User: The target is a Trm112 family protein from a Planctomycetota bacterium: MVEPGDRNPPGGVPELVCPKTHLPLEPVSGELLERLRGLQERGELTTIEGRALDSPLSGAWVRIDGALLYPVIDGIARMVIEDAIALEGEGPAAGE

The starting binder is a nanobody, numbered sequentially along its chain: QVQLQESGGGLVQAGSSLRLACAATGSNFSNFPMGWYRQAPGKQRGMVAIISSSGRISYADSVKGRFTISRDNAKNTVYLQMNSLKPEDTATYYCHARDVYSLGSSGDSPSYWGQGTQVTVSS

Here is the predicted structure of the unmutated complex.
Amino acid sequence: MVEPGDRNPPGGVPELVCPKTHLPLEPVSGELLERLRGLQERGELTTIEGRALDSPLSGAWVRIDGALLYPVIDGIARMVIEDAIALEGEGPAAGE
Amino acid sequence: QVQLQESGGGLVQAGSSLRLACAATGSNFSNFPMGWYRQAPGKQRGMVAIISSSGRISYADSVKGRFTISRDNAKNTVYLQMNSLKPEDTATYYCHARDVYSLGSSGDSPSYWGQGTQVTVSS
């Protein structure tokens, strides 16, 4: 499971990528995080599976095209598609 | 309200360079992820290059090393420098932007497309 290369990181911060597209992710700004928390407080922030998050966002990672977010809960990034939040329209899982 | 206008396309010989520009109006685009996409007849629109608001960049494998995306936030413009053009680069090129900070009451954010500029590369 763990590859040998994982034991020899460079001195820099690891780059997160979307597990589906491999596009890079960035941490969201405080301004965007505040807007996301507002939606969450109103019950209006759901994952692409249609589920509300169980705990308040402590951050998020946005894909560099701006189309998907991966939430951070209690400082832990949830890097699975099922927990992603679509920022476009009805979301990518409209057919499910 | 928000409008994107591409320019710089044309008909060129293989090996030539072109520089596309996408001028944005109706909003301050410094916080928008932006990108270039292309579509050849009979094909799906595909990503060419993406640049985030912080300057993070990704390219399609087919253009790496030949194309360079950049942005000039003072001019509200994103560019695509295309070097060593090949016939397979022939397509309509579209500029795209997403306003991630205009989350609506449903939690979605708007995206915007330009009308496209034609690039034709003859051998």
């Amino acid at each position: 499971m763990v590859e040998p290369g994982d034991r020899n990181p460079p001195g820099g911060v690891p780059e997160l990528v979307c597990p589906k597209t491999h596009l890079p992710l960035e941490p969201v700004s405080g301004e965007l995080l505040e807007r996301l928390r507002g939606l969450q407080e109103r019950g209006e922030l759901t994952t692409i599976e249609g589920r509300a998050l169980d705990s308040p966002l402590s951050g998020a990672w946005v894909r560099i095209d701006g189309a998907l977010l991966y939430p951070v809960i209690d400082g832990i990034a949830r890097m699975v598609i099922e927990d992603a939040i679509a920022l476009e329209g009805e979301g990518p899982a409209a057919g499910e | 309200q928000v409008q994107l206008q591409e320019s710089g396309g044309g008909l060129v010989q293989a090996g030539s360079s072109l520089r596309l520009a996408c001028a944005a109006t109706g909003s301050n685009f410094s916080n928008f992820p932006m990108g270039w996409y292309r579509q050849a007849p009979g094909k799906q629109r595909g990503m060419v290059a993406i640049i985030s608001s912080s300057g993070r960049i990704s390219y399609a494998d087919s253009v790496k090393g030949r194309f360079t995306i950049s942005r000039d936030n003072a001019k509200n413009t994103v560019y695509l420098q295309m070097n060593s053009l090949k016939p397979e680069d022939t397509a309509t090129y579209y500029c795209h932007a997403r306003d991630v900070y205009s989350l609506g009451s449903s939690g979605d954010s708007p995206s915007y497309w330009g009308q496209g500029t034609q690039v034709t590369v003859s051998s």

Where do they meet?

Model: The binder's CDR1 and CDR2 loops sit around target L23 to E26 and I64 to G66. CDR3 reaches the target's helical L32, L36 and L39 and its loop from L87 to G89. All structures and outcomes here are model predictions, untested by experiment. Each candidate is compared with the baseline, the best design so far.

User: The first candidate carries I50Q, S58R and L103M. I50 packs against target L23, I64 and D65, S58 grazes that patch, and L103 rests on the helical leucines. Is it predicted to bind worse than the baseline?

Model: Yes, far worse, with no reliable pose. Putting polar glutamine into a hydrophobic contact may hurt, but the replacements cannot be separated.

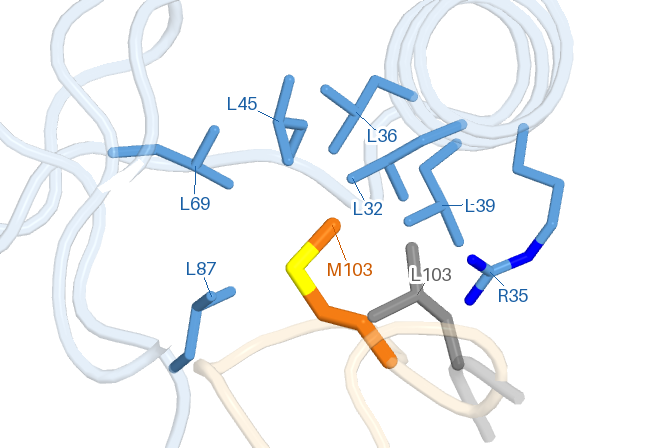
L103M near target L32, L36 and L39, with the old side chain gray, the new one orange and target residues blue. Only one of the repeated predictions is pictured each time, with dashes for its possible hydrogen bonds; only those that persist from model to model count as bonds in the text.

User: Would R56K, S58P and L103N make a stronger or weaker candidate? R56 forms a salt bridge with target E15 and a hydrogen bond to the target's L25 backbone.

Model: Much weaker, the model suggests, and it cannot place the binder confidently. Asparagine may suit the target's leucines poorly, and proline could distort the binder's backbone.

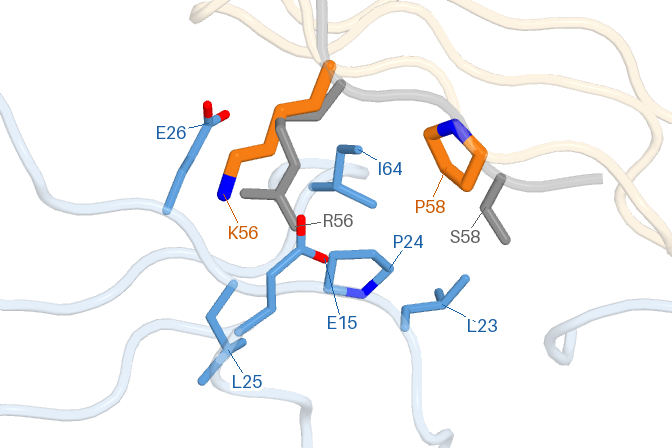
R56K and S58P near target E15, P24, L25 and I64.

User: P33 packs on target D65 and G66, S52 hydrogen-bonds to target E26 and touches I64, and G107 makes only glancing contact. Is predicted binding better with P33L, S52L and G107S?

Model: No, far worse, without a dependable pose. Leucine removes the hydroxyl at 52, and both leucines may crowd the interface.

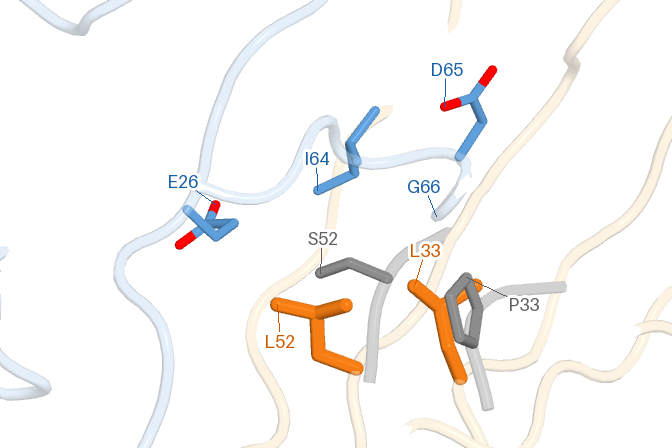
P33L and S52L near target E26, I64, D65 and G66.

User: Classify the predicted effect of S52Q, V100I and S105N on binding. Besides S52's bond to target E26, V100 touches target G66, and S105 brushes target L39 and E44.

Model: Decreased. Q52 lies against target E26 and I64 but loses the hydrogen bond. I100 adds target L32 and L87, while N105 hardly engages. The lost bond plausibly outweighs the extra packing.

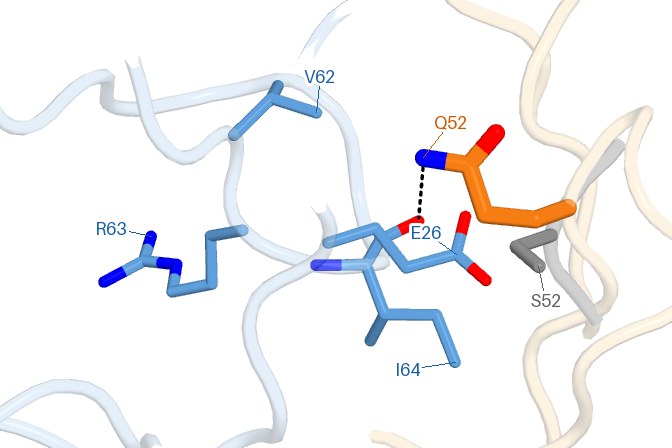
S52Q near target E26 and I64.

User: Determine whether computed binding rises after L103I and D108V. L103 contacts target L32, L36 and L39, and D108 rests on target G89.

Model: Yes, it rises, and this becomes the baseline. I103 keeps those leucine contacts, V108 skims target L87 to G89, and binder S106 gains a backbone hydrogen bond with target E44. Removing a negative charge near target E88 may help, as may isoleucine's branched shape.

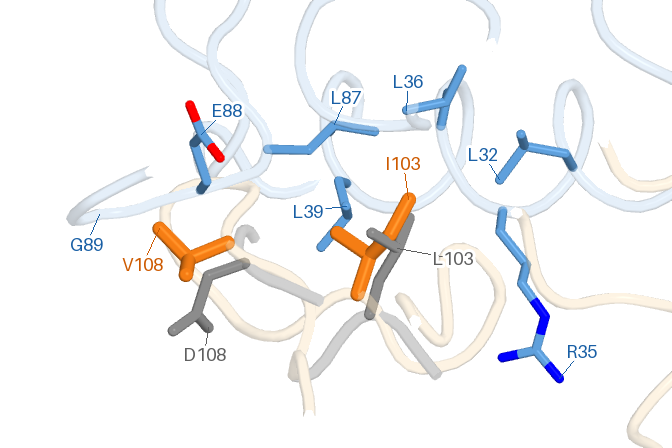
L103I and D108V near target L32, L36, L39 and L87 to G89.

User: With R56K and V100T, is predicted binding better, worse or the same? R56 holds target E15 and L25, and V100 touches target G66.

Model: About the same, so the baseline stays. K56 keeps the bond to target L25 and packs on I64 but loses the salt bridge, while T100 contacts target L32 instead. That bridge seems dispensable.

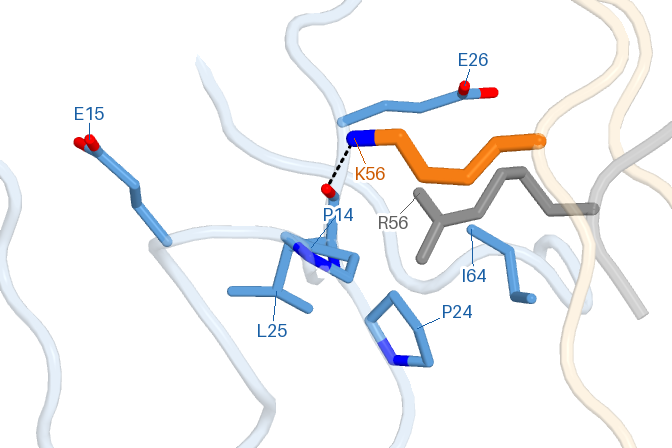
R56K near target E15, L25 and I64.

User: Is a candidate with P33N, D99N and V108D expected to bind worse? P33 sits on target D65 and G66, D99 has no lasting contact, and V108 skims target L87 to G89.

Model: Yes, worse. N33 hydrogen-bonds to the target's I64 backbone, but the pose moves and binder R98 loses contacts with target L87 and E88. Neither N99 nor D108 engages steadily. Restoring the negative charge at 108 could contribute.

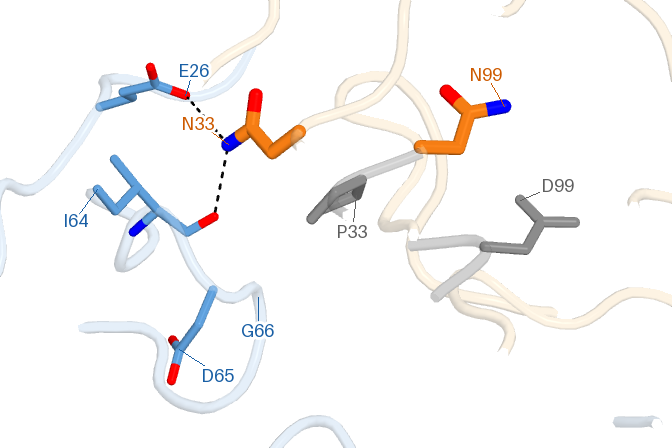
P33N and D99N near target I64, D65 and G66.

User: Would I50W and R98I give stronger or weaker predicted binding? I50 touches target L23, I64 and D65. R98 packs on target G66, bonds to the L87 backbone and forms a salt bridge with E88.

Model: Far weaker, it seems. W50 retains target I64 and D65, and I98 packs on target G66, A67 and E88 without either polar link. Binder H96 gains a hydrogen bond to target E88, apparently too little to offset the lost charge pairing or tryptophan's bulk.

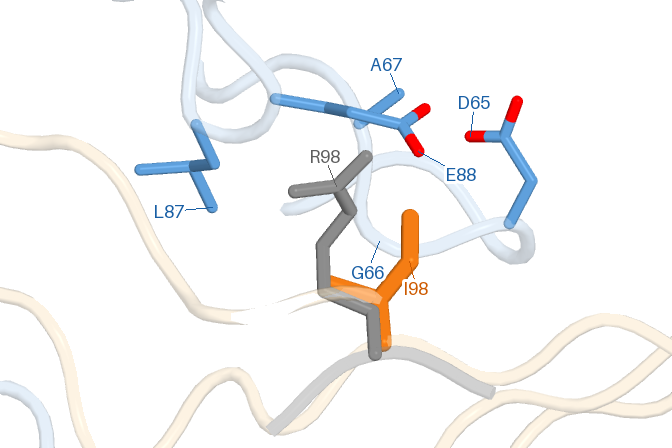
R98I near target G66, A67, L87 and E88.

User: Does modelled binding improve with R56M, G107N and S109A? R56 holds target E15 and L25, G107 grazes the surface around target L39, and S109 hydrogen-bonds to the target's L87 backbone.

Model: No, it is about the same, and none is kept. M56 packs on target P24 and I64, N107 hydrogen-bonds to target T46, and A109 keeps only the backbone-to-backbone bond with target L87. The pose shifts and R98 loses its salt bridge, so gains and losses may cancel.

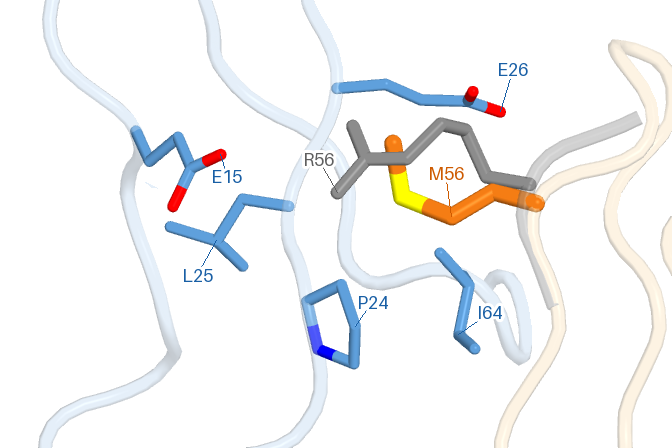
R56M near target E15, P24 and I64.

User: Classify the computed effect of R56M and S109A together with S58T. S58 only brushes target L23, P24 and I64.

Model: Binding is predicted to increase, giving a new baseline. M56 lies across target P24, L25, E26 and I64, T58 packs on target P24 and I64, and A109 keeps its backbone bond. Methionine and threonine's methyl group probably cover this nonpolar patch well. The previous candidate shares two of these replacements, so adding S58T, omitting G107N or both make the difference.

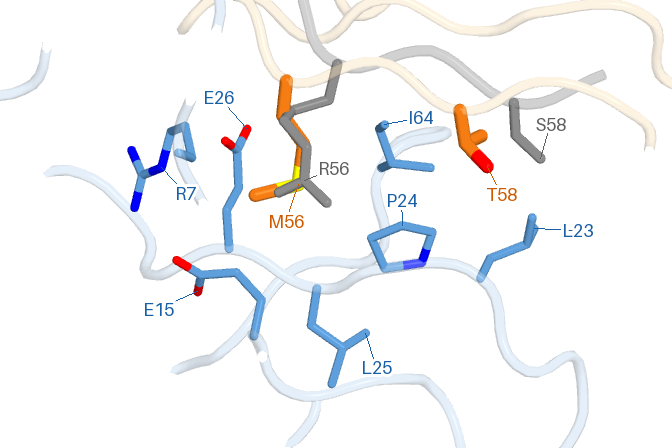
R56M and S58T near target P24, L25, E26 and I64.

User: Determine whether predicted binding rises after S54P and G104L. S54 hydrogen-bonds to target E26, and G104 just reaches target L39.

Model: No, it falls. P54 touches target E26 but cannot donate a hydrogen bond, and L104 gains no real packing. The missing hydroxyl is a likely cause, though losing glycine's flexibility could also matter.

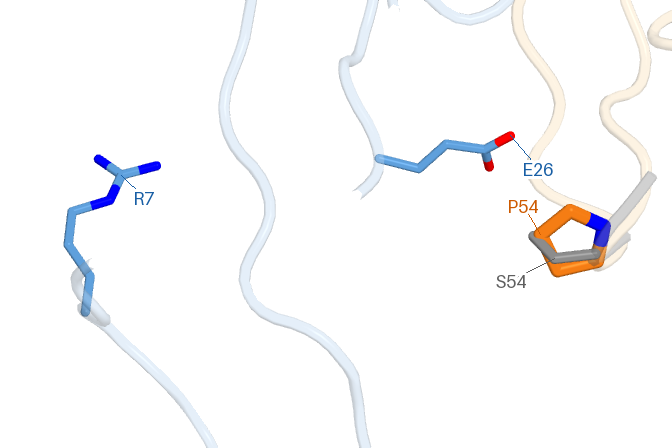
S54P near target R7 and E26.

User: Is predicted binding better, worse or the same with F32Y, P33S, S102A and S105P? P33 rests on target D65, S105 brushes target L39 and E44, and binder F32 and S102 have no persistent contact.

Model: Better, and all four enter the baseline. S33 keeps target D65 and hydrogen-bonds to the I64 backbone. Y32 stays out of contact, A102 grazes target R35, and P105 still only brushes the surface. The earlier N33 makes a similar bond in a poorer candidate, so the bond alone guarantees nothing. Serine's small size or a stiffer CDR3 may help.

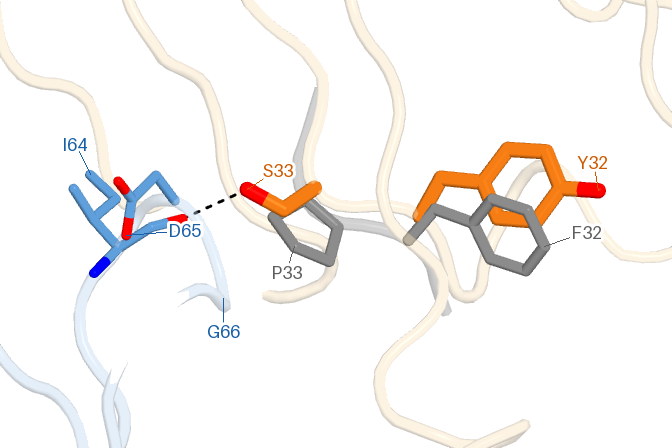
P33S and F32Y near target I64, D65 and G66.

User: Are M34V and S106G expected to make binding worse? M34 has no steady contact, and S106 barely reaches target E44.

Model: No, it is roughly equivalent, and the baseline stands. V34 stays off the target, while the G106 backbone hydrogen-bonds to target E44. That peripheral bond seems to add little.

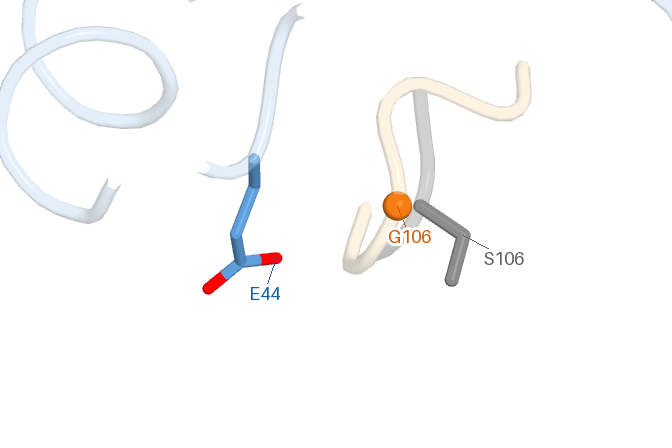
S106G near target E44.

User: Would I50V, S52M and I57V give a stronger or weaker candidate? I50 packs on target I64 and D65, S52 bonds to target E26, and I57 grazes target I64.

Model: Much weaker in the prediction, with no trustworthy pose. Methionine cannot replace serine's hydrogen bond, and valine may underfill the space at 50.

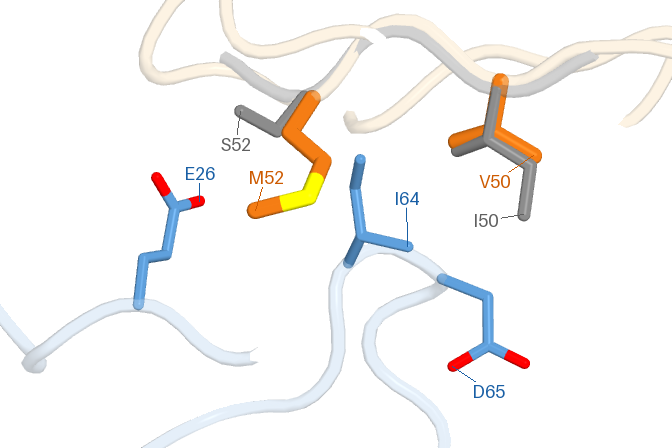
S52M and I50V overlaid on the earlier design's pose, near target E26, I64 and D65.

User: Is expected binding better with I50V, M56P and V108W? I50 sits on target I64 and D65, M56 covers target P24, E26 and I64, and V108 touches target G89.

Model: No, far worse, and no convincing pose emerges. Valine and proline may strip packing from around target I64, and tryptophan may be too bulky. Without a pose, these remain guesses.

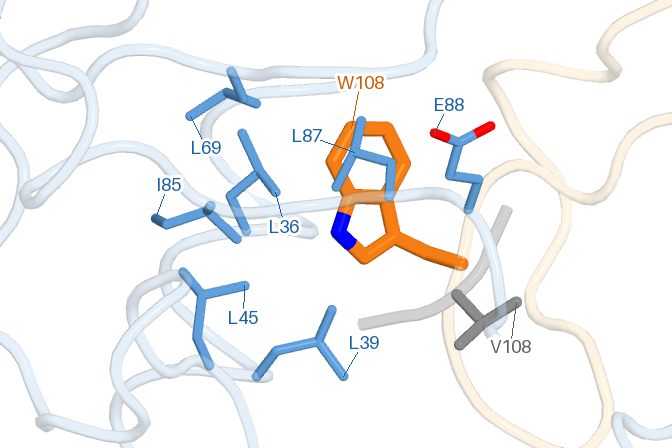
V108W overlaid on the earlier design's pose, near target L39, L87 and E88.

User: Classify the predicted effect of N31L and S106G on binding. Binder N31 has no regular contact, and S106 skims target E44.

Model: Essentially unchanged, so neither is kept. Binder L31 stays off the target, G106 again bonds to target E44, and R98 gains a bond to the target's G66 backbone. Both replaced positions appear marginal to the interface.

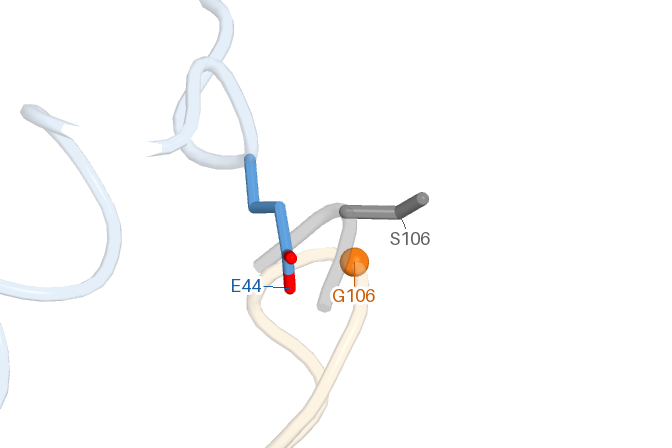
S106G beside target E44.

User: Which design is best overall?

Model: The one carrying F32Y, P33S, R56M, S58T, S102A, L103I, S105P, D108V and S109A. It is predicted to bind far better than the start, with a confidently modelled interface: QVQLQESGGGLVQAGSSLRLACAATGSNFSNYSMGWYRQAPGKQRGMVAIISSSGMITYADSVKGRFTISRDNAKNTVYLQMNSLKPEDTATYYCHARDVYAIGPSGVAPSYWGQGTQVTVSS

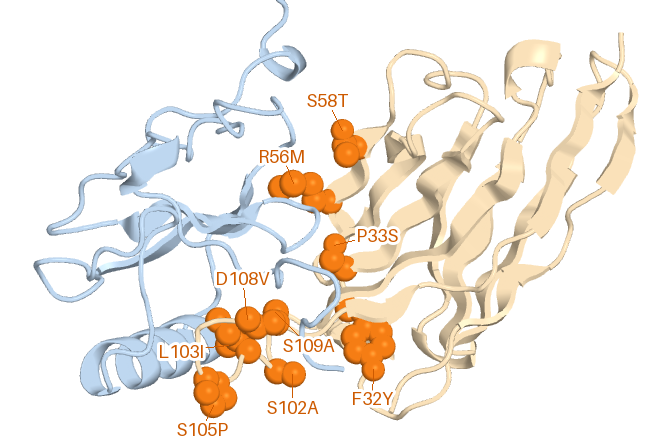
The final complex, with the target pale blue, the binder pale orange and side chains that differ from the start as orange spheres.

User: What does this target want from a binder?

Model: The predictions favor small hydrogen-bond donors at binder 52 and 54 for target E26, and serine at 33 beside the target's I64 backbone. Around target P24 and I64, they favor moderate, largely nonpolar packing from I50, M56 and T58.

In CDR3, they favor R98 pairing with target E88, and V100, Y101 and I103 covering the target's helical face around L32, R35 and L39, with Y101 also bonding to target S29. A small, uncharged residue suits 108, while 109 holds target L87 through its backbone, so alanine suffices.

The models argue against replacing I50, losing R98's charge, removing the hydroxyls facing target E26, or putting aspartate or tryptophan at 108. Every candidate combines several replacements, so these preferences are inferences, best supported at 50 and 52, where several different substitutes all appear in poorer candidates.